# Antibody Fv variants against the putative cef modifier of suppressor tRNAs

Target, the putative cef modifier of suppressor tRNAs from Tevenvirinae: MNRYEITLEEFEDTLFDPNLIVVQKEVPEKECHTTCVYVIENDVTIYSVDRVITSDGVTFWKEIFDV

Starting Fv, with heavy chain (HC) and light chain (LC) each numbered sequentially: VH: EVQLVESGGGLVQPGGSLRLSCAASGFTFSNSAMNWVRQAPGKGLEWVGEIQNKANGYTTHYAESVKGRFTISRDDSKNSLYLQMNSLKTEDTAVYYCARFLSLNLGGGFTLRLFDPWGQGTTVTVSS VL: DIVMTQTPLSLSVTPGQPASISCKSSQSLVDSDGDNLLNWVLQKPGQSPQRLILEVTNSFSGVPDRFSGSGSGTDFTLKISRVEAEDVGVYYCMQLYDGVTFGQGTKLEIK

Predicted starting complex, target first:
């Protein structure tokens, strides 16, 4: 399972970790807005944590990349 | 850690020559295109040229202001980038930076392109 | 050659106040995938240039959330919602669409 729901705390812990190299990308779409935080190691993304905002609320996700 | 360290700067007379070096560490140098950027005293950044990675045949491209006078080369076995500067002019006086072209794969087929890292620079002064 | 024009060239801001920097290109920076190949680079006093905002809107590690980028095509903007003393330096826009060209730079100072 490469993508699963996480908490706000886990999202923020990743975004603000001073030992991680991250890129934050905003992805606005018609019915949702996603903030992706890509964690970079050796110049490639190893995982991301995402904040997804829809009309139904806010959810947080982690996606593991095969590297 | 990923690092670039320039060296070889100094004082040279107009019409002279100078060779700059950039030592790379902490990444697979042969996979990266490399760039030289300069900054004249009190002025902005000016791209000087690039050299492509091994996979793209080590091709080079130069700014018009230096074309025919400057040559970029690399030695992947030494993790080193070079700038040979000939027929130097006073307007070539600048701090010279090397920078790695980095292409980050962000998933979903999306990539970001940037210069990272930059070296600390080496100063070239062309003066009588 | 793609010409990059920044305005203003100098900006003096009271701490806590917003700042905005414009960058205009002489031609579209949109590639075949729809990506705008415009980065923002910061050079702090006495330091080498460093990446700040990538491809218009994407923030690199350590960039405070008060920095944001916007725009597309030929018109781009960098905004700082609340300027702090650590933000002083020269901001360059940088196109990577066809070769590499920098704007003239915008010097940000604290008033």
């Amino acid at each position: 399972m490469n993508r699963y729901e996480i908490t706000l705390e886990e999202f923020e812990d990743t975004l603000f970790d001073p030992n991680l190299i991250v890129v934050q990308k905003e992805v606005p779409e018609k019915e949702c807005h996603t903030t992706c935080v890509y964690v970079i190691e050796n110049d490639v993304t190893i995982y991301s944590v995402d904040r997804v905002i829809t009309s139904d609320g806010v959810t947080f996700w982690k996606e593991i990349f095969d590297v | 850690e990923v690092q670039l360290v320039e060296s070889g700067g100094g004082l040279v007379q107009p019409g002279g020559s100078l060779r700059l070096s950039c030592a790379a560490s902490g990444f697979t140098f042969s996979n990266s295109a490399m760039n030289w950027v300069r900054q004249a005293p009190g002025k902005g950044l000016e791209w000087v040229g690039e050299i492509q990675n091994k996979a793209n045949g080590y091709t080079t491209h130069y700014a018009e202001s230096v074309k025919g006078r400057f040559t970029i080369s690399r030695d992947d076995s030494k993790n080193s980038l070079y700038l040979q500067m000939n027929s130097l002019k006073t307007e070539d006086t600048a701090v010279y930076y090397c920078a790695r072209f980095l292409s980050l794969n962000l998933g979903g087929g999306f990539t970001l392109r940037l210069f990272d890292p930059w070296g600390q620079g080496t100063t070239v002064t062309v003066s009588s | 050659d793609i010409v990059m024009t920044q305005t203003p060239l100098s900006l003096s801001v009271t701490p806590g106040q917003p700042a905005s920097i414009s960058c205009k290109s002489s031609q579209s920076l949109v590639d075949s995938d729809g990506d705008n190949l415009l980065n923002w680079v910061l050079q702090k006093p006495g330091q080498s240039p460093q990446r700040l905002i990538l491809e218009v809107t994407n923030s690199f590690s350590g960039v405070p959330d008060r920095f944001s980028g916007s725009g597309s095509g030929t018109d781009f903007t960098l905004k700082i919602s609340r300027v702090e003393a650590e933000d002083v330096g020269v901001y360059y826009c940088m196109q990577l669409y066809d070769g590499v060209t920098f704007g003239q730079g915008t010097k940000l100072e604290i008033k």

All structures and binding effects described here are computed, not measured.

## HC L106F

We look first at HC L106F, in CDR-H3, and the prediction is reduced binding. The original leucine rests against target Y38, a strand residue, whereas the phenylalanine variant cannot be placed with confidence. An aromatic ring might seem a natural partner for tyrosine, but it is larger and flatter than leucine and may not fit the space. The starting design remains the running best.

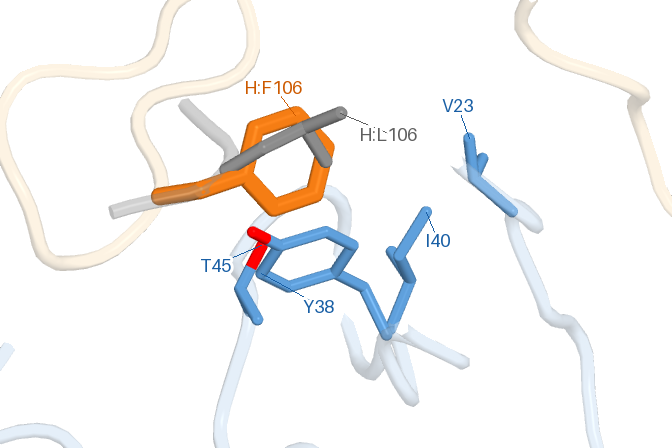
HC L106F beside target V23, Y38, I40 and T45, with the old side chain in gray, the new one in orange and target residues in blue. Only one of the repeated predictions is pictured each time, with dashes for its possible hydrogen bonds; the text goes by what most predictions agree on, which may be fewer bonds.

## HC F110N

According to the model, HC F110N probably leaves affinity about where it was. The phenylalanine, also in CDR-H3, lies against target K25, while asparagine makes no lasting contact with the target. Since the ring can go at no clear cost, that packing seems to contribute little. The swap is not carried forward.

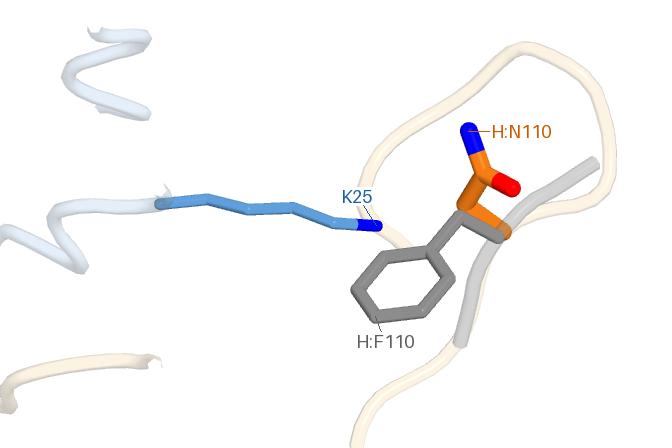
HC F110N, shown with target K25.

## LC S61V

Set against the running best, LC S61V is predicted to bind far worse. This CDR-L2 serine touches target I21, pairs its backbone with that of target V22, and makes a further hydrogen bond to the V22 backbone. With valine there is no reliable model of the complex. Valine lacks a hydroxyl and branches right beside the main chain, so it plausibly both removes a hydrogen bond and crowds the backbone pairing. Serine stays.

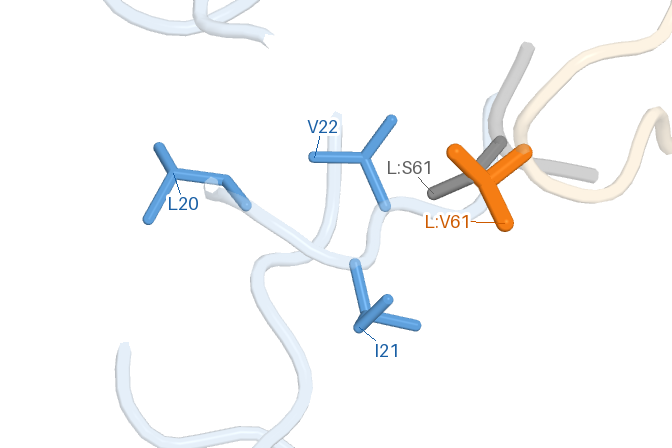
LC S61V, shown with target L20, I21 and V22.

## LC S59N

After LC S59N, the binder is expected to roughly match the running best in affinity. Serine and asparagine make the same main-chain hydrogen bond from CDR-L2 to the backbone of target Q24, a bond that needs no particular side chain. Nearby, LC S61 gains packing against target V22 and LC D65 gains a hydrogen bond to target Q24, without evident benefit. The swap is set aside.

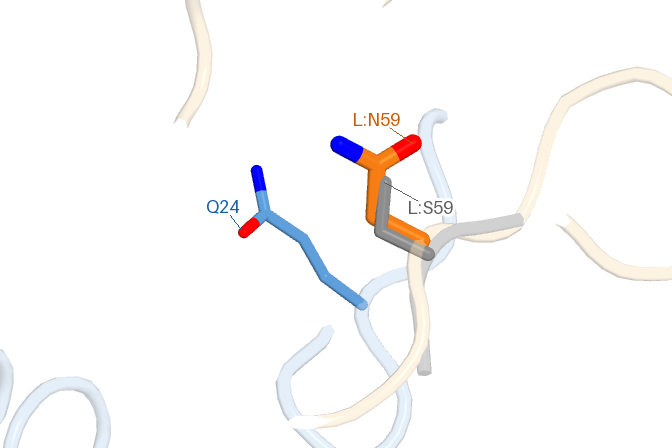
LC S59N, shown with target Q24.

## HC L104H

Applied to the running best, HC L104H disfavors binding in the prediction. This CDR-H3 leucine leans on target D43, a loop residue. Histidine could in principle hydrogen-bond to an aspartate, but the variant yields no trustworthy structure in which to check. Perhaps the site suits an aliphatic side chain better than a polar ring. Leucine is retained.

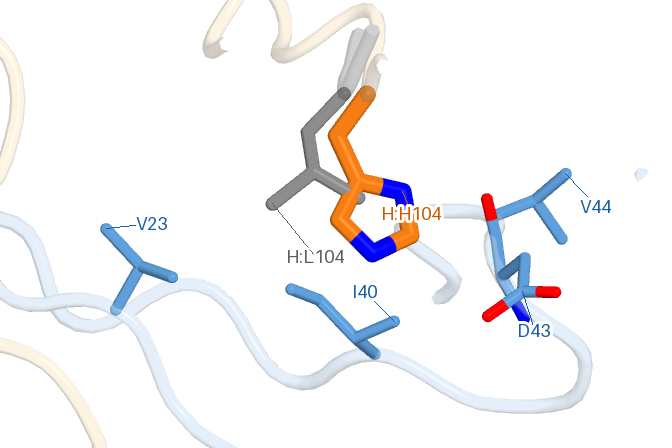
HC L104H, shown with target V23, I40, D43 and V44.

## HC N105H

Compared with the running best, the HC N105H variant ranks about equally for predicted binding. The asparagine, in CDR-H3, uses its backbone to hydrogen-bond to target T45. Histidine keeps that bond and adds a backbone-to-backbone one with the same residue. The position appears to work through its main chain, which would explain why this exchange matters so little. Asparagine stays in place.

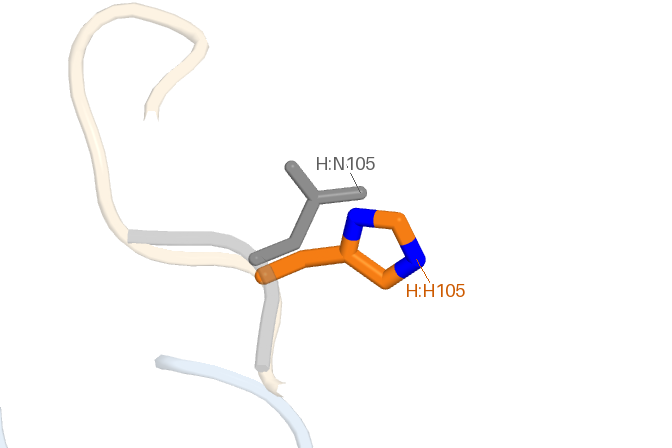
HC N105H, with no target residue near enough to be drawn.

## LC S59R

Next comes LC S59R, and the prediction is enhanced binding. Arginine preserves the backbone hydrogen bond that serine makes with target Q24, and its long side chain reaches target E26, lying against it and forming a salt bridge. Residues two apart on a strand point the same way, so that glutamate is well placed for the encounter. The added reach and complementary charge plausibly help in this background. The variant becomes the running best.

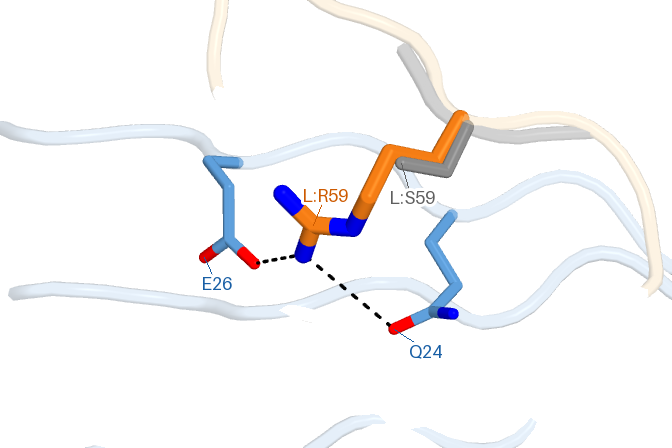
LC S59R, shown with target Q24 and E26.

## LC T57L

By the model's estimate, LC T57L probably lowers affinity for the target. The threonine, in CDR-L2, only grazes target Q24, and leucine does no more than brush target Q24 and E26. These marginal contacts do not explain the loss. The running best keeps its threonine.

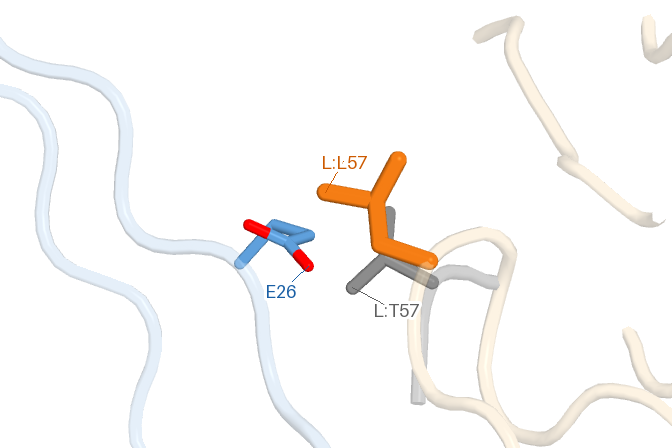
LC T57L, shown with target E26.

## LC S61L

Relative to the running best, LC S61L comes out far worse in computed binding. Serine here nestles against target V22 and hydrogen-bonds to its backbone through both main chain and side chain. The leucine variant has no dependable binding geometry. Leucine branches farther out than valine yet also loses heavily, so the likelier problem is what they share: more bulk and no hydroxyl, at a spot where the two backbones come close. Serine is kept again.

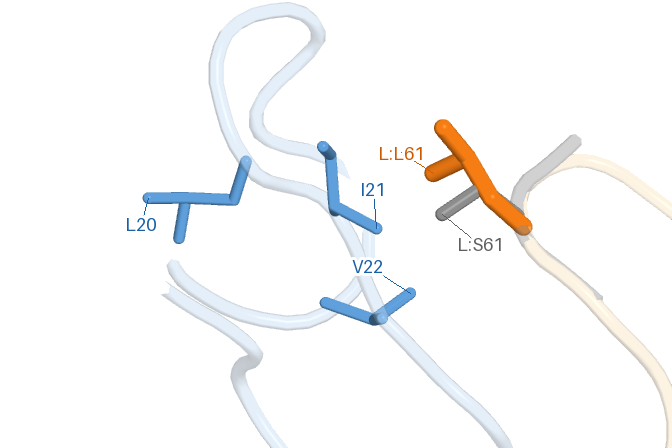
LC S61L, shown with target L20, I21 and V22.

## HC G108R

With HC G108R, the binder is expected to show a large gain in affinity over the running best. Glycine at this CDR-H3 position has no persistent contact with the target. Arginine forms salt bridges with target D50 and E63, hydrogen-bonds to target Y38 and S48, and packs against target Y38 and F65. Elsewhere in the loop, HC L104 picks up contact with target I40.

The chemistry is well matched: aromatic rings can shelter the arginine's aliphatic stem, while carboxylates and hydroxyls receive its guanidinium group. Target R3 puts a positive charge nearby, but the favorable interactions apparently outweigh any repulsion. The swap joins LC S59R in the running best.

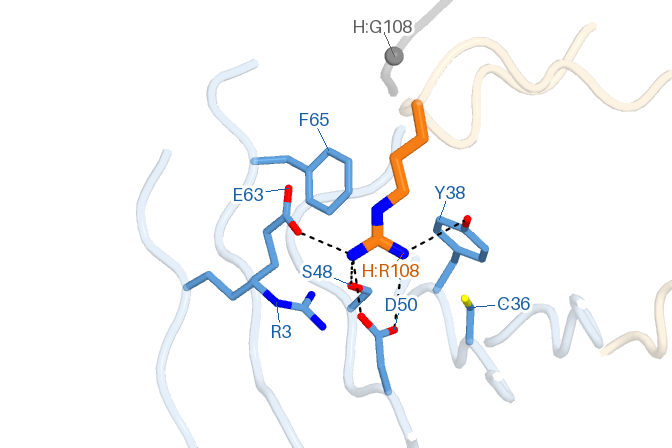
HC G108R, shown with target R3, C36, Y38, S48, D50, E63 and F65.

## HC L102N

Introduced into the running best, HC L102N is predicted to favor binding. Leucine at this CDR-H3 position presses a nonpolar surface against target D43, whereas asparagine gives that acidic residue a hydrogen bond. The neighboring contacts change too: HC N105 gains backbone pairing with target D43 and T45 and packs against target V44. In exchange, HC L104 loses touch with target I40, and LC F60 with target V23.

The gain may come from the more suitable partner for the aspartate, from better seating of the loop along the target strand, or from both. This swap is carried forward as well.

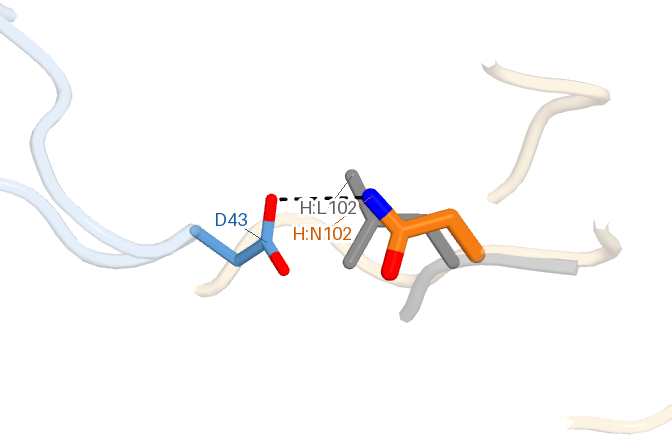
HC L102N, shown with target D43.

## HC L106I

Judged against the running best, the HC L106I variant ranks lower for predicted binding. Both isomers sit against target V23 and Y38 and keep a backbone hydrogen bond to target T45, so the local contacts do not explain the difference. Farther away, LC N58 loses its packing against target K25. Moving the branch closer to the backbone may subtly alter how the Fv sits. Leucine stays.

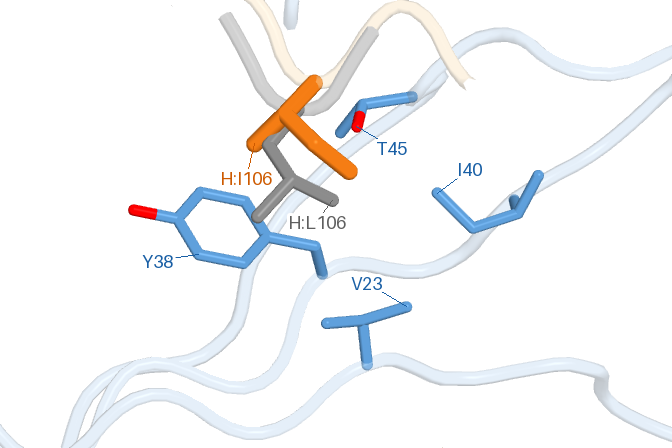
HC L106I, shown with target V23, Y38, I40 and T45.

## HC G107R

Turning to HC G107R, the prediction is reduced binding. This CDR-H3 glycine only skims target T45 and F65. The new arginine lies against target Y38 and F65 and forms a salt bridge with target E63, while HC N105 gains a backbone hydrogen bond to target T45.

However, HC R108 already uses that aromatic and acidic patch. It now loses its hydrogen bond and packing with target Y38, although it also escapes the like charge of target R3. The adjacent arginines seem to compete for one site, and the swap is not kept.

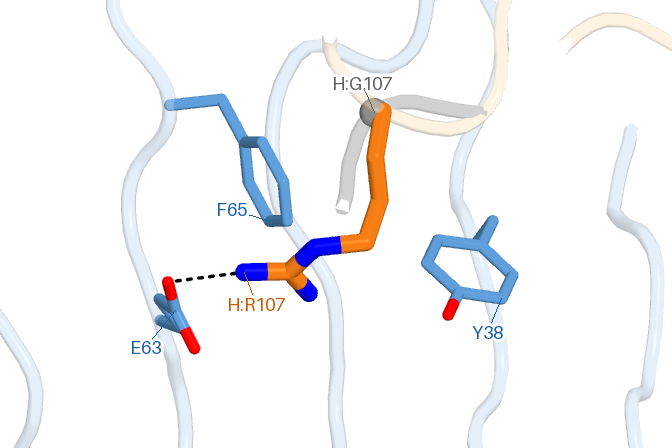
HC G107R, shown with target Y38, E63 and F65.

## HC F110Y

The model suggests that HC F110Y probably does little to affinity. Tyrosine rests on target K25 just as phenylalanine does, and its hydroxyl finds no new partner. Together with the earlier asparagine variant, this points to a tolerant position. The running best retains phenylalanine.

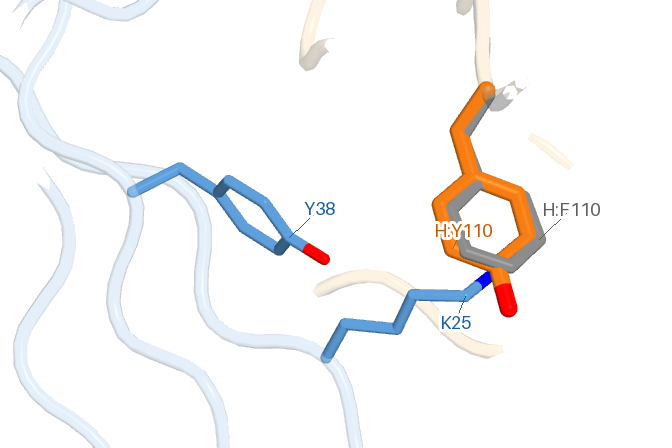
HC F110Y, shown with target K25 and Y38.

## HC L106K

With the running best as reference, HC L106K is computed to bind far worse. Leucine provides nonpolar contact with target V23 and Y38 while its backbone bonds to target T45. The lysine variant settles into no convincing arrangement, so its contacts cannot be read. A reasonable inference is that a charged amino group is costly to bury against this hydrophobic surface. The swap is dropped.

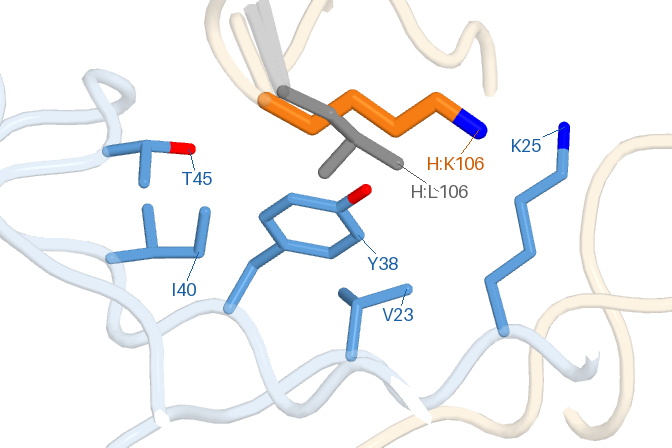
HC L106K, shown with target V23, K25, Y38, I40 and T45.

## LC R59H

After LC R59H, predicted affinity is about level with the running best. Histidine keeps the backbone hydrogen bond to target Q24 but gives up arginine's packing against that residue and its salt bridge with target E26. Meanwhile, LC D65 gains a hydrogen bond to target Q24.

The salt bridge is therefore apparently dispensable in this background. The new hydrogen bond may compensate, but it also appears with asparagine, which does no better than serine, so the contacts do not fully explain this position. Arginine stays.

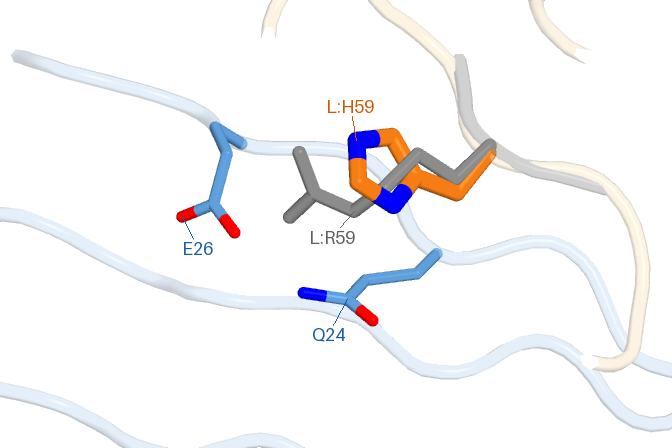
LC R59H, shown with target Q24 and E26.

## HC L106S

Made on the running best, HC L106S strongly disfavors binding in the model. Serine still touches target Y38 but loses leucine's contact with target V23 and the backbone hydrogen bond to target T45.

The effects spread. HC N105 comes away from target V44, and LC N58 loses its hydrogen bond to target K25. On the other side of the balance, HC N105 gains a backbone hydrogen bond to target T45, HC F110 meets target Y38, and HC D116 is no longer near the like charge of target D43, but these changes evidently do not make up the loss. Serine is probably too small and polar to fill the site, and leucine is kept.

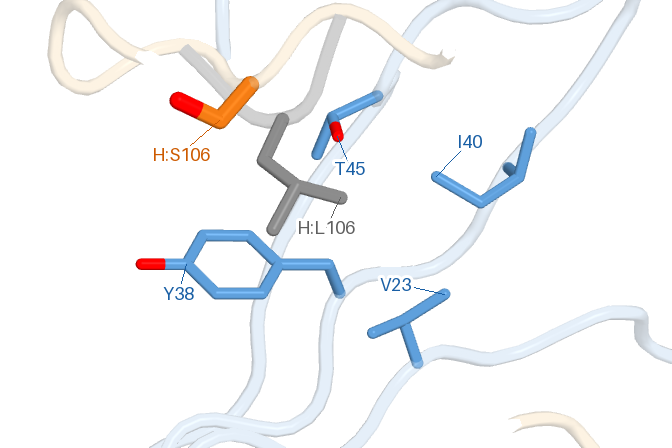
HC L106S, shown with target V23, Y38, I40 and T45.

## The design with LC S59R, HC G108R and HC L102N

The best design of the series: VH: EVQLVESGGGLVQPGGSLRLSCAASGFTFSNSAMNWVRQAPGKGLEWVGEIQNKANGYTTHYAESVKGRFTISRDDSKNSLYLQMNSLKTEDTAVYYCARFNSLNLGRGFTLRLFDPWGQGTTVTVSS VL: DIVMTQTPLSLSVTPGQPASISCKSSQSLVDSDGDNLLNWVLQKPGQSPQRLILEVTNRFSGVPDRFSGSGSGTDFTLKISRVEAEDVGVYYCMQLYDGVTFGQGTKLEIK

It carries LC S59R, HC G108R and HC L102N, and is predicted to bind far better than the starting Fv, with a confidently modelled interface.

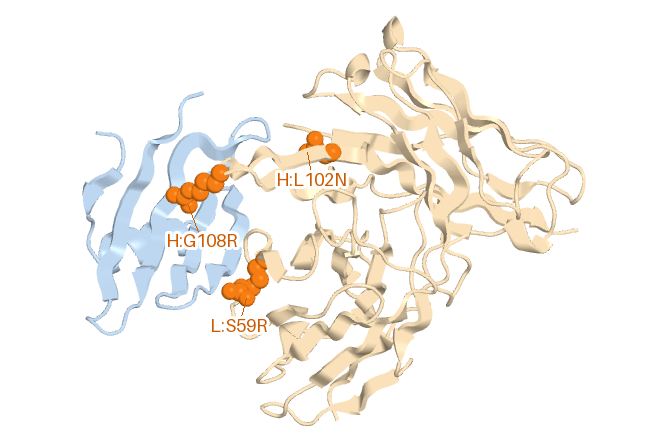
The whole final complex, with the target in pale blue, the binder in pale orange and the side chains that differ from the start as orange spheres.

## What this target wants from a binder

The predictions favor a binder that pairs its backbone with the target's, through CDR-L2 at target V22 and Q24 and through CDR-H3 at target D43 and T45. Within that arrangement, LC 61 and HC 106 are the most sensitive positions tested. LC 61 favors a small serine that can bond to the target backbone, and the hydrophobic valine and leucine both cost heavily. HC 106 favors leucine against target V23 and Y38: the other nonpolar shapes tried are worse, and charged lysine or small polar serine far worse.

The largest predicted gain comes from arginine at HC 108, reaching target D50 and E63 alongside target Y38 and F65. Asparagine at HC 102 is preferred to leucine as a partner for target D43. At LC 59, arginine near target E26 improves on serine, although histidine does about as well as arginine in the later design. HC 105 and HC 110 tolerate the swaps tried.

The predictions argue against histidine in place of HC L104, leucine at the peripheral LC 57, and an arginine at HC 107 when HC R108 already occupies the acidic patch.